How does a binder grip greasy side chains that lie on loops, with charged groups close beside them? This site on a bacterial anaerobic ribonucleoside-triphosphate reductase-activating protein poses that problem: covering hydrocarbon is generally favourable, but cutting a charge off from water without giving it a partner is costly.

The target sequence is: MDTQIRIAGIIKESIVDGPGIRMVVFAQGCKHNCPGCHNPQTHSFEGGTLVPIDHILEIARKNPLLDGITLSGGEPFEQAEALAVLAREAKKLHLDVMTYTGYTYEYLVAKASDHKGWKDLLDESDILVDGRFELDKRNLLLKFRGSENQRIIDLKKTRESGKVVEVSWK

The starting binder, an 82-residue helical miniprotein, is: MTLAEAIDEYERTDGAAHPAYYLRLALSVHREHAQAGYYKDREFFETLRSFLLKMQRESNDPRMKDQIQVVIDKVERIMAAN

Folding the sequences together gives this model.
């Protein structure tokens, strides 16, 4: 396949960016402009490197310890069509998908018909961390989110119930 | 480096002062073993699990304990599946 995504970088193996052992893909490009953003280098839409999806998948195949892939960086939904392809192919490798976004789940659903790939990326994601990073609500004790306004959403249970279900960690 | 060599280094030096380094080393040894297809090597996995538990007991940092637990859980899942 010839699908490409613009990335700021890849962490091949992380134990701090979602449940289990993950590969992290940092998408390049973000317009949220959150004060105190931890990844300001990812804001430019002309930065980073264009990389074929197949290259990312090959990196993932080389590590049999991976439990999943985390889509982070700038704003994954700015490249939702390509990232939906990546997520779909990762799930074929038995990797779950966790996606970060500065949007809210409700906004993404409400606007999905206006943006190619938004529905597909939501459908292929298992966990969504939604909401902008808000510096005045920063809490360093939180797992997998930077500020208290952000939610960790179980997208499978949310789709099944028709209402937002947050992940319950053990 | 072998698992035995990593454990020996941890014990000969102040390994507990550098928990992130040794956790990375344990992950690397684990990944190499998995890449070689040795999922039924119970002695290896029991030794690795014991080393991880030792690192976890000797850490005073709750975040480091949680990170070590992620790797312990992975080892236990592989052992249960094989």
């Amino acid at each position: 396949m010839d699908t490409q995504i613009r990335i700021a970088g890849i962490i091949k193996e992380s134990i701090v960016d979602g449940p289990g052992i993950r590969m992290v893909v940092f998408a390049q490009g973000c317009k949220h402009n959150c004060p105190g953003c931890h990844n300001p280098q990812t804001h430019s839409f002309e930065g980073g490197t264009l990389v074929p999806i197949d290259h990312i998948l090959e990196i993932a195949r080389k590590n049999p310890l991976l439990d999943g892939i985390t889509l982070s960086g700038g704003e994954p939904f700015e490249q939702a069509e390509a990232l939906a392809v990546l997520a779909r192919e990762a799930k074929k490798l038995h990797l779950d998908v966790m996606t970060y976004t500065g949007y809210t789940y409700e906004y993404l659903v409400a606007k999905a018909s206006d943006h190619k790939g938004w529905k597909d990326l939501l459908d292929e994601s298992d966990i969504l961390v939604d909401g902008r990073f808000e510096l005045d609500k920063r809490n360093l004790l939180l797992k997998f989110r930077g500020s208290e306004n952000q939610r960790i959403i179980d997208l499978k249970k949310t789709r099944e119930s028709g209402k937002v279900v947050e992940v319950s960690w053990k | 480096m072998t698992l035995a060599e990593a454990i020996d280094e941890y014990e000969r030096t102040d390994g507990a002062a550098h928990p992130a380094y040794y956790l990375r080393l344990a992950l690397s040894v684990h990944r190499e073993h998995a890449q070689a297809g040795y999922y039924k090597d119970r002695e290896f996995f029991e030794t690795l699990r014991s080393f991880l538990l030792k690192m976890q007991r000797e850490s005073n940092d709750p975040r480091m304990k949680d990170q070590i637990q992620v790797v312990i859980d992975k080892v236990e899942r592989i052992m249960a599946a094989n």

All structures and binding effects described here are computed, and none is measured.

Binder helix 2 runs past the target's Glu13, Ile15 and Lys62 to Leu65. Helix 4 shares some of that surface and also reaches target residues including Val16, Ile21, Asp67 and Lys143. Each step mutates the parent sequence, meaning the best design so far. Mutated residues always belong to the binder, and the residues they touch to the target.

Ala34 rests against target Pro64, while Tyr38, in a loop, makes no lasting contact. If you try Ala34→Val with Tyr38→His, what do you anticipate? A predicted improvement, and this becomes the parent sequence. Val34 reaches Leu65 as well as Pro64, so the extra hydrophobic coverage plausibly helps, though His38 may contribute.

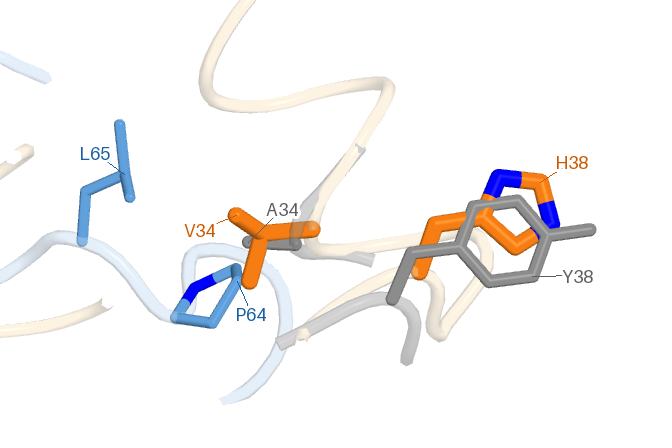
Ala34→Val and Tyr38→His are shown with target Pro64 and Leu65, old side chains in gray, new in orange and target residues in blue. These views use one predicted model apiece and draw its polar contacts as dashes; the text follows the consensus of the predictions, so the two can differ.

Ala6, in helix 1, has no steady partner, and Ile78, in helix 4, grazes Leu65. How would you rate Ala6→Leu with Ile78→Phe? Most likely neutral, by prediction, so neither is kept. Phe78 and binder Leu27 now lean on Leu65 while Val34 leaves it, perhaps merely trading contacts.

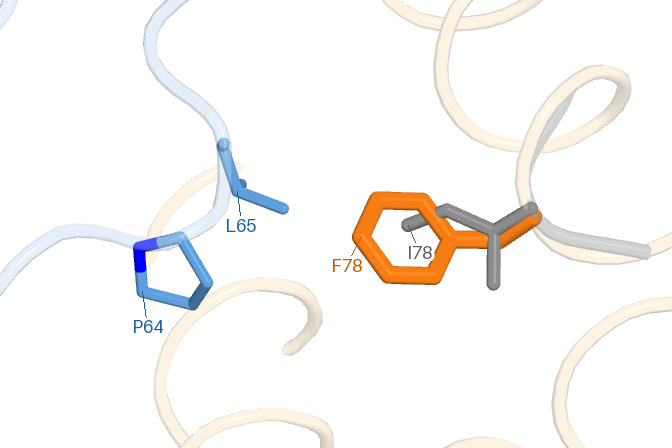
Ile78→Phe appears beside target Pro64 and Leu65.

In helix 2, Leu27 lies against Glu13, and Gln35 touches Pro64 and hydrogen-bonds to the Lys62 backbone. Will the target be held less tightly after Leu27→Gln and Gln35→Trp? Yes, far less tightly, the prediction says. No reliable bound arrangement emerges, so blaming the polar glutamine or the bulky tryptophan remains guesswork.

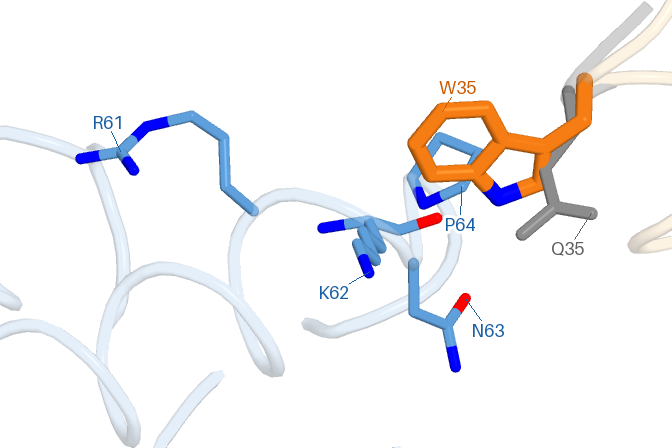
Gln35→Trp is overlaid on the parent's pose, near target Arg61 to Pro64.

Lys74, in helix 4, lies along Ile21 and Leu65, hydrogen-bonds to the Leu65 backbone and forms a salt bridge with Asp67. What would you expect from Lys74→Gln, together with Gln35→Leu beside Lys62 and Pro64? Expect much weaker binding. The Asp67 bridge and Lys62 hydrogen bond vanish, and binder Leu23 and Arg24 release Ile15 and the Glu13 backbone, respectively. Both new residues retain their packing, suggesting that the lost polar links matter.

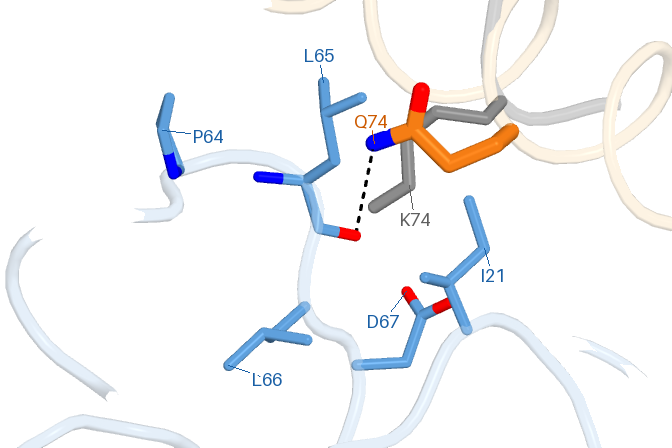
Lys74→Gln is drawn with target Ile21, Leu65 and Asp67.

Arg77 joins Lys74 in pairing with target Asp67. Is Lys74→Tyr with Arg77→Leu a gain or a loss? Seemingly a large loss, as modelled. The binder cannot be placed with confidence, possibly because that carboxylate has lost its positive partners.

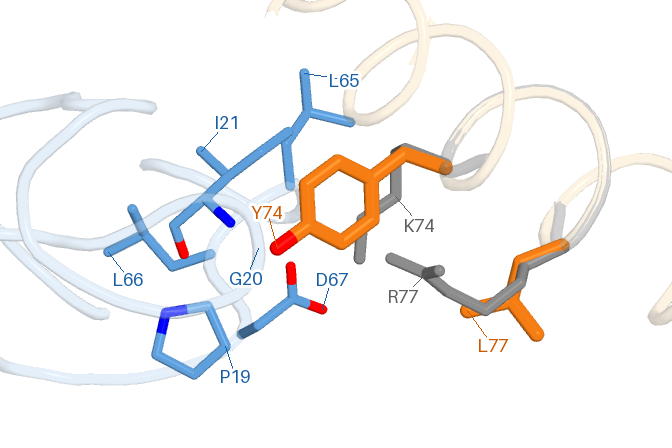
Lys74→Tyr and Arg77→Leu are overlaid on the parent's pose, near target Ile21, Leu65 and Asp67.

Arg31, in helix 2, bridges to Glu13 and lies against Asn63 and Leu65; Leu27 also touches Glu13. How would you characterise Leu27→Asp with Arg31→Met? Very unfavourable: predicted binding suffers, and no dependable complex forms. Adding an acid near Glu13 while removing its counter-charge probably creates repulsion.

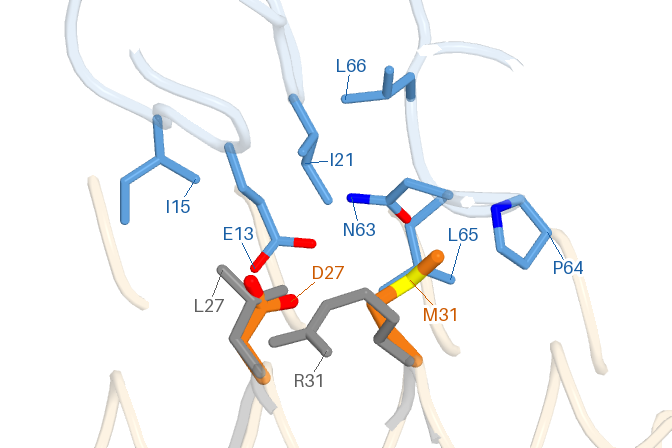
Leu27→Asp and Arg31→Met are overlaid on the parent's pose, near target Glu13, Asn63 and Leu65.

Loop residue Tyr39 only brushes Pro64. If you try Tyr39→Gly, along with Leu27→Met at the Glu13 contact, what follows? A predicted decline. Met27 touches both Glu13 and Ile15, but binder Arg24 loses its hydrogen bond to the Glu13 backbone. Glycine may also loosen the loop.

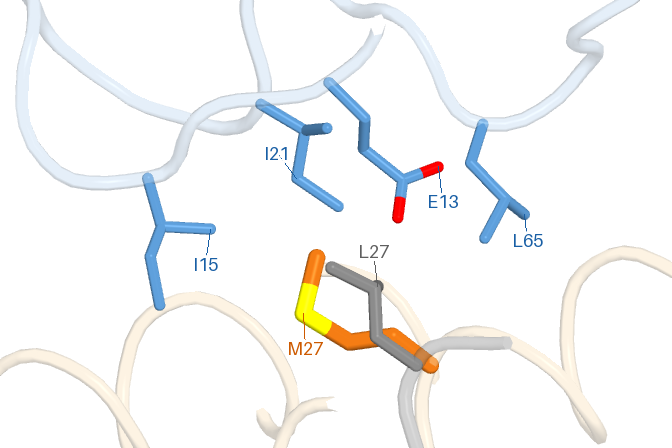
Leu27→Met appears among target Glu13, Ile15, Ile21 and Leu65.

Val34 covers Pro64 and Leu65, and Leu27 still meets Glu13. How do you rate Leu27→Val with Val34→Arg? Most likely very harmful, by computation. The binder's placement becomes uncertain; a long, charged arginine may suit that nonpolar patch poorly, and valine favours helices less than leucine does.

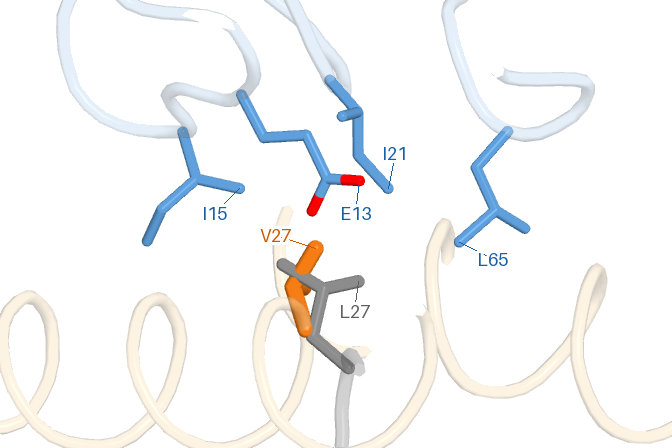
Leu27→Val is drawn with target Glu13, Ile15, Ile21 and Leu65.

His30, in helix 2, sits against Leu65, which Ile78 scarcely reaches. Will the target be bound less tightly after His30→Met and Ile78→Tyr? No, more tightly in the prediction, and both enter the parent sequence. Both new residues contact Leu65, and Tyr78 hydrogen-bonds to the Pro64 backbone, although Leu27 eases off Glu13 and Val34 off Leu65. Better enclosure of Leu65, the new bond, or both could explain the gain.

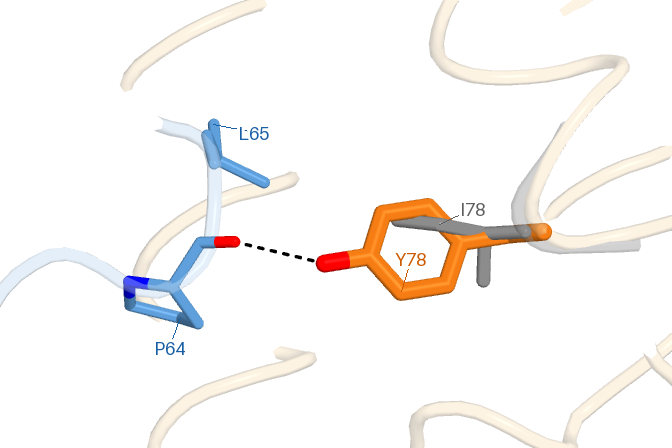
Ile78→Tyr is shown beside target Pro64 and Leu65.

Val34 now rests on Pro64, and Tyr78 holds Pro64 and Leu65. What would you expect from Val34→Leu with Tyr78→Ile? Expect roughly unchanged binding, so the parent sequence stays. Leu34 keeps Pro64, Ile78 makes no lasting contact, and binder Leu27 settles against Leu65. Either the tyrosine is dispensable or the other changes compensate.

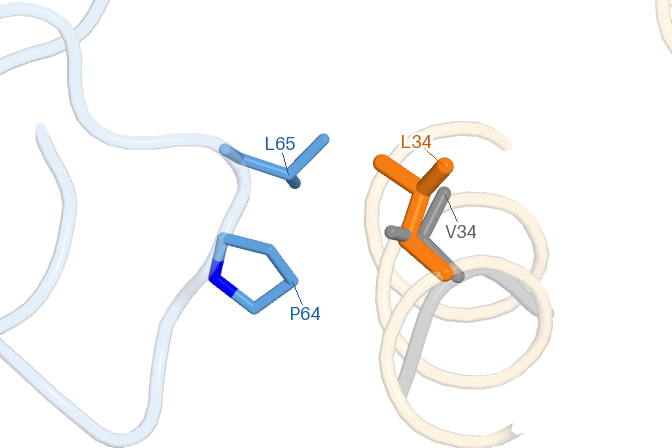
Val34→Leu appears with target Pro64 and Leu65.

Gln67, in helix 4, lies over Ile15 and Val16, while Lys74 engages Ile21, Leu65 and Asp67. Would you call Gln67→Met with Lys74→Arg a gain or a loss? Seemingly a heavy loss in predicted binding. Both replacements keep the same partners, and binder Arg31 adds packing against Glu13, so the contacts do not explain it.

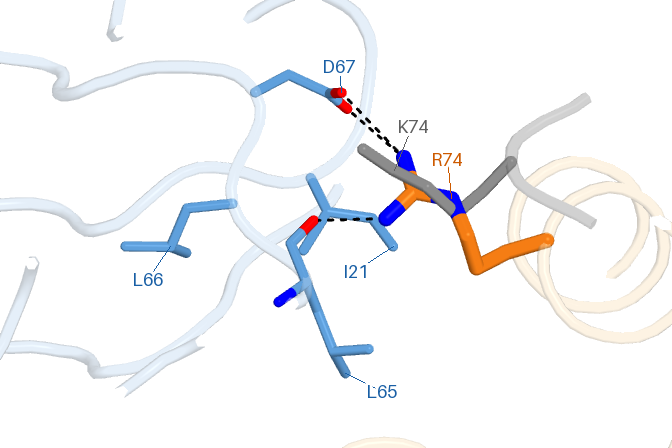
Lys74→Arg is drawn with target Ile21, Leu65 and Asp67.

Arg31 spans Glu13, Asn63 and Leu65, and Gln67 covers Ile15 and Val16. How would you describe Arg31→Lys with Gln67→Val? Strongly unfavourable for computed binding. Lys31 keeps the salt bridge but misses Asn63, and Val67 misses Val16, which suggests that reach matters as well as charge.

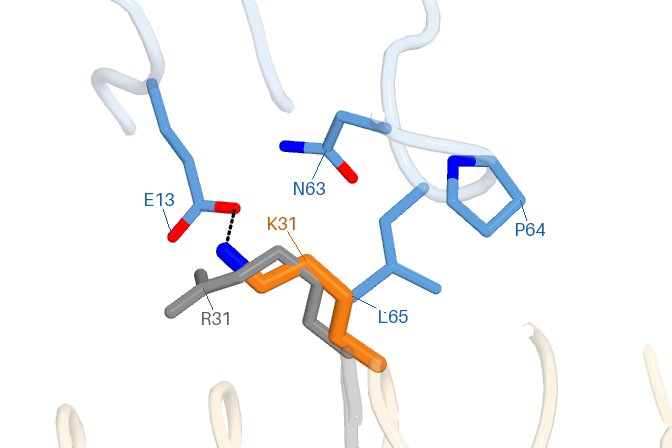
Arg31→Lys is shown with target Glu13, Asn63 and Leu65.

Leu23, in helix 2, presses on Ile15, and Arg63, in helix 4, skims Leu140. What do you anticipate from Leu23→Ile with Arg63→Tyr? A decline, as modelled. Ile23 hardly reaches Ile15, and Tyr63 only brushes Val16, so thinner coverage of Ile15 is one plausible cause.

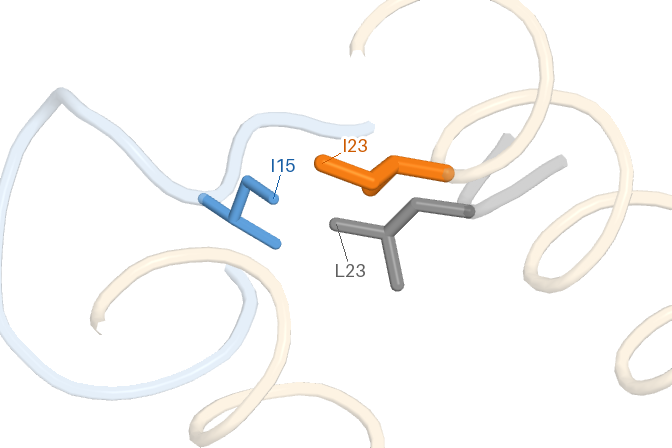
Leu23→Ile appears beside target Ile15.

Val34 touches Pro64, and Tyr78 bonds to that proline's backbone while contacting Leu65. How would you rate Val34→Tyr with Tyr78→Phe? Very harmful, the prediction suggests. Both rings meet Pro64 and Phe78 retains Leu65, but the hydrogen bond goes and binder Val70 leaves Ile15. Since losing that bond is tolerated in an earlier step, bulk at position 34 is the likelier culprit.

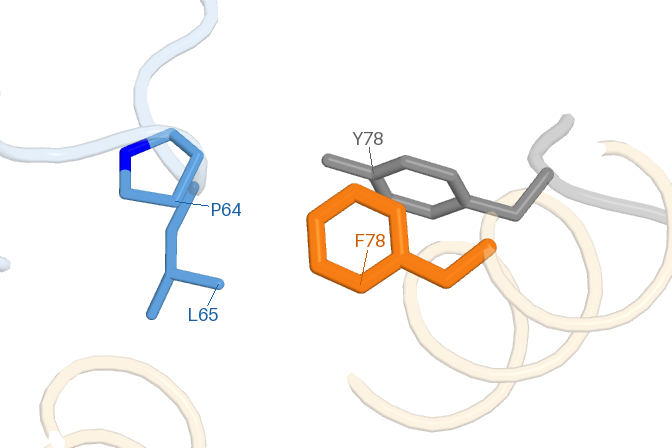
Tyr78→Phe is drawn with target Pro64 and Leu65.

Leu27 lightly touches Glu13, Ile15, Ile21 and Leu65, while Gln35 holds Lys62 and Pro64. Will binding be looser after Leu27→Phe and Gln35→Arg? Yes, far looser by prediction. Yet Phe27 settles against Glu13, Ile21 and Leu65, and Arg35 preserves the glutamine's contacts, leaving no evident explanation.

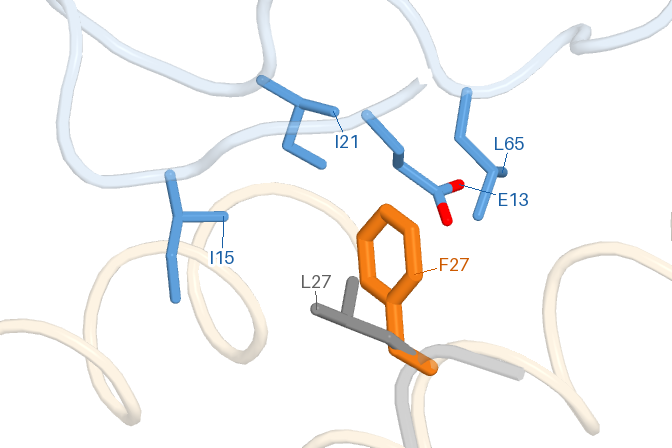
Leu27→Phe appears among target Glu13, Ile15, Ile21 and Leu65.

Leu27 skims that same surface, one turn from Arg31 and its bridge to Glu13. How would you characterise Leu27→Glu with Arg31→Val? Unfavourable: predicted binding suffers greatly, with no trustworthy placement. As with aspartate, an acid probably faces Glu13 without the arginine to offset it.

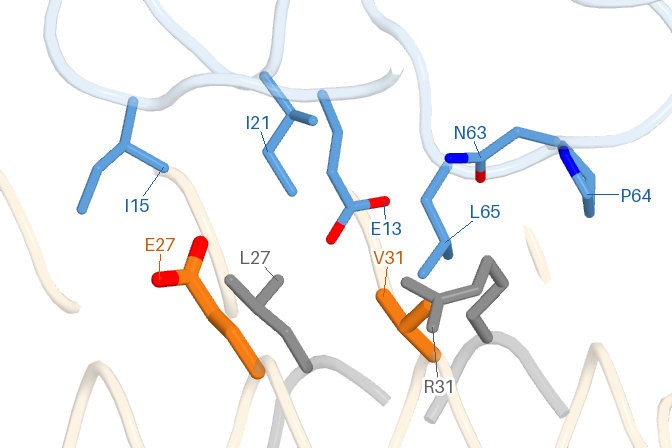
Leu27→Glu and Arg31→Val are overlaid on the parent's pose, near target Glu13, Asn63 and Leu65.

The best design carries His30→Met, Ala34→Val, Tyr38→His and Ile78→Tyr. Its interface is confidently modelled, and it is predicted to bind far better than the starting binder.

Its sequence is: MTLAEAIDEYERTDGAAHPAYYLRLALSVMREHVQAGHYKDREFFETLRSFLLKMQRESNDPRMKDQIQVVIDKVERYMAAN

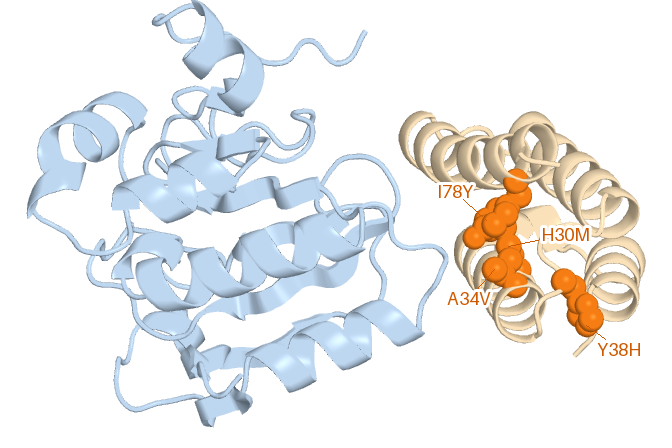
The final complex shows the target in pale blue and the binder in pale orange, with side chains that differ from the start as orange spheres.

The predictions favour a binder that covers the target's hydrophobic loops and pairs the neighbouring charges. Around target Pro64 and Leu65, that means methionine at binder position 30, a modest aliphatic residue at 34, and Tyr78, though the tyrosine appears replaceable. Binder Leu23, Gln67 and Val70 cover target Ile15. For polar links, Arg31 meets target Glu13, Lys74 and Arg77 meet Asp67, Asp66 meets Lys143, and Gln35 bonds to the Lys62 backbone.

Because the mutations come in pairs, individual blame is uncertain. Still, the predictions favour keeping Leu27, and they disfavour an acid there combined with loss of Arg31, removing the positive charges facing target Asp67, and arginine or tyrosine at 34. Even swapping lysine and arginine at 31 or 74 deserves caution, since both swaps accompany large predicted losses.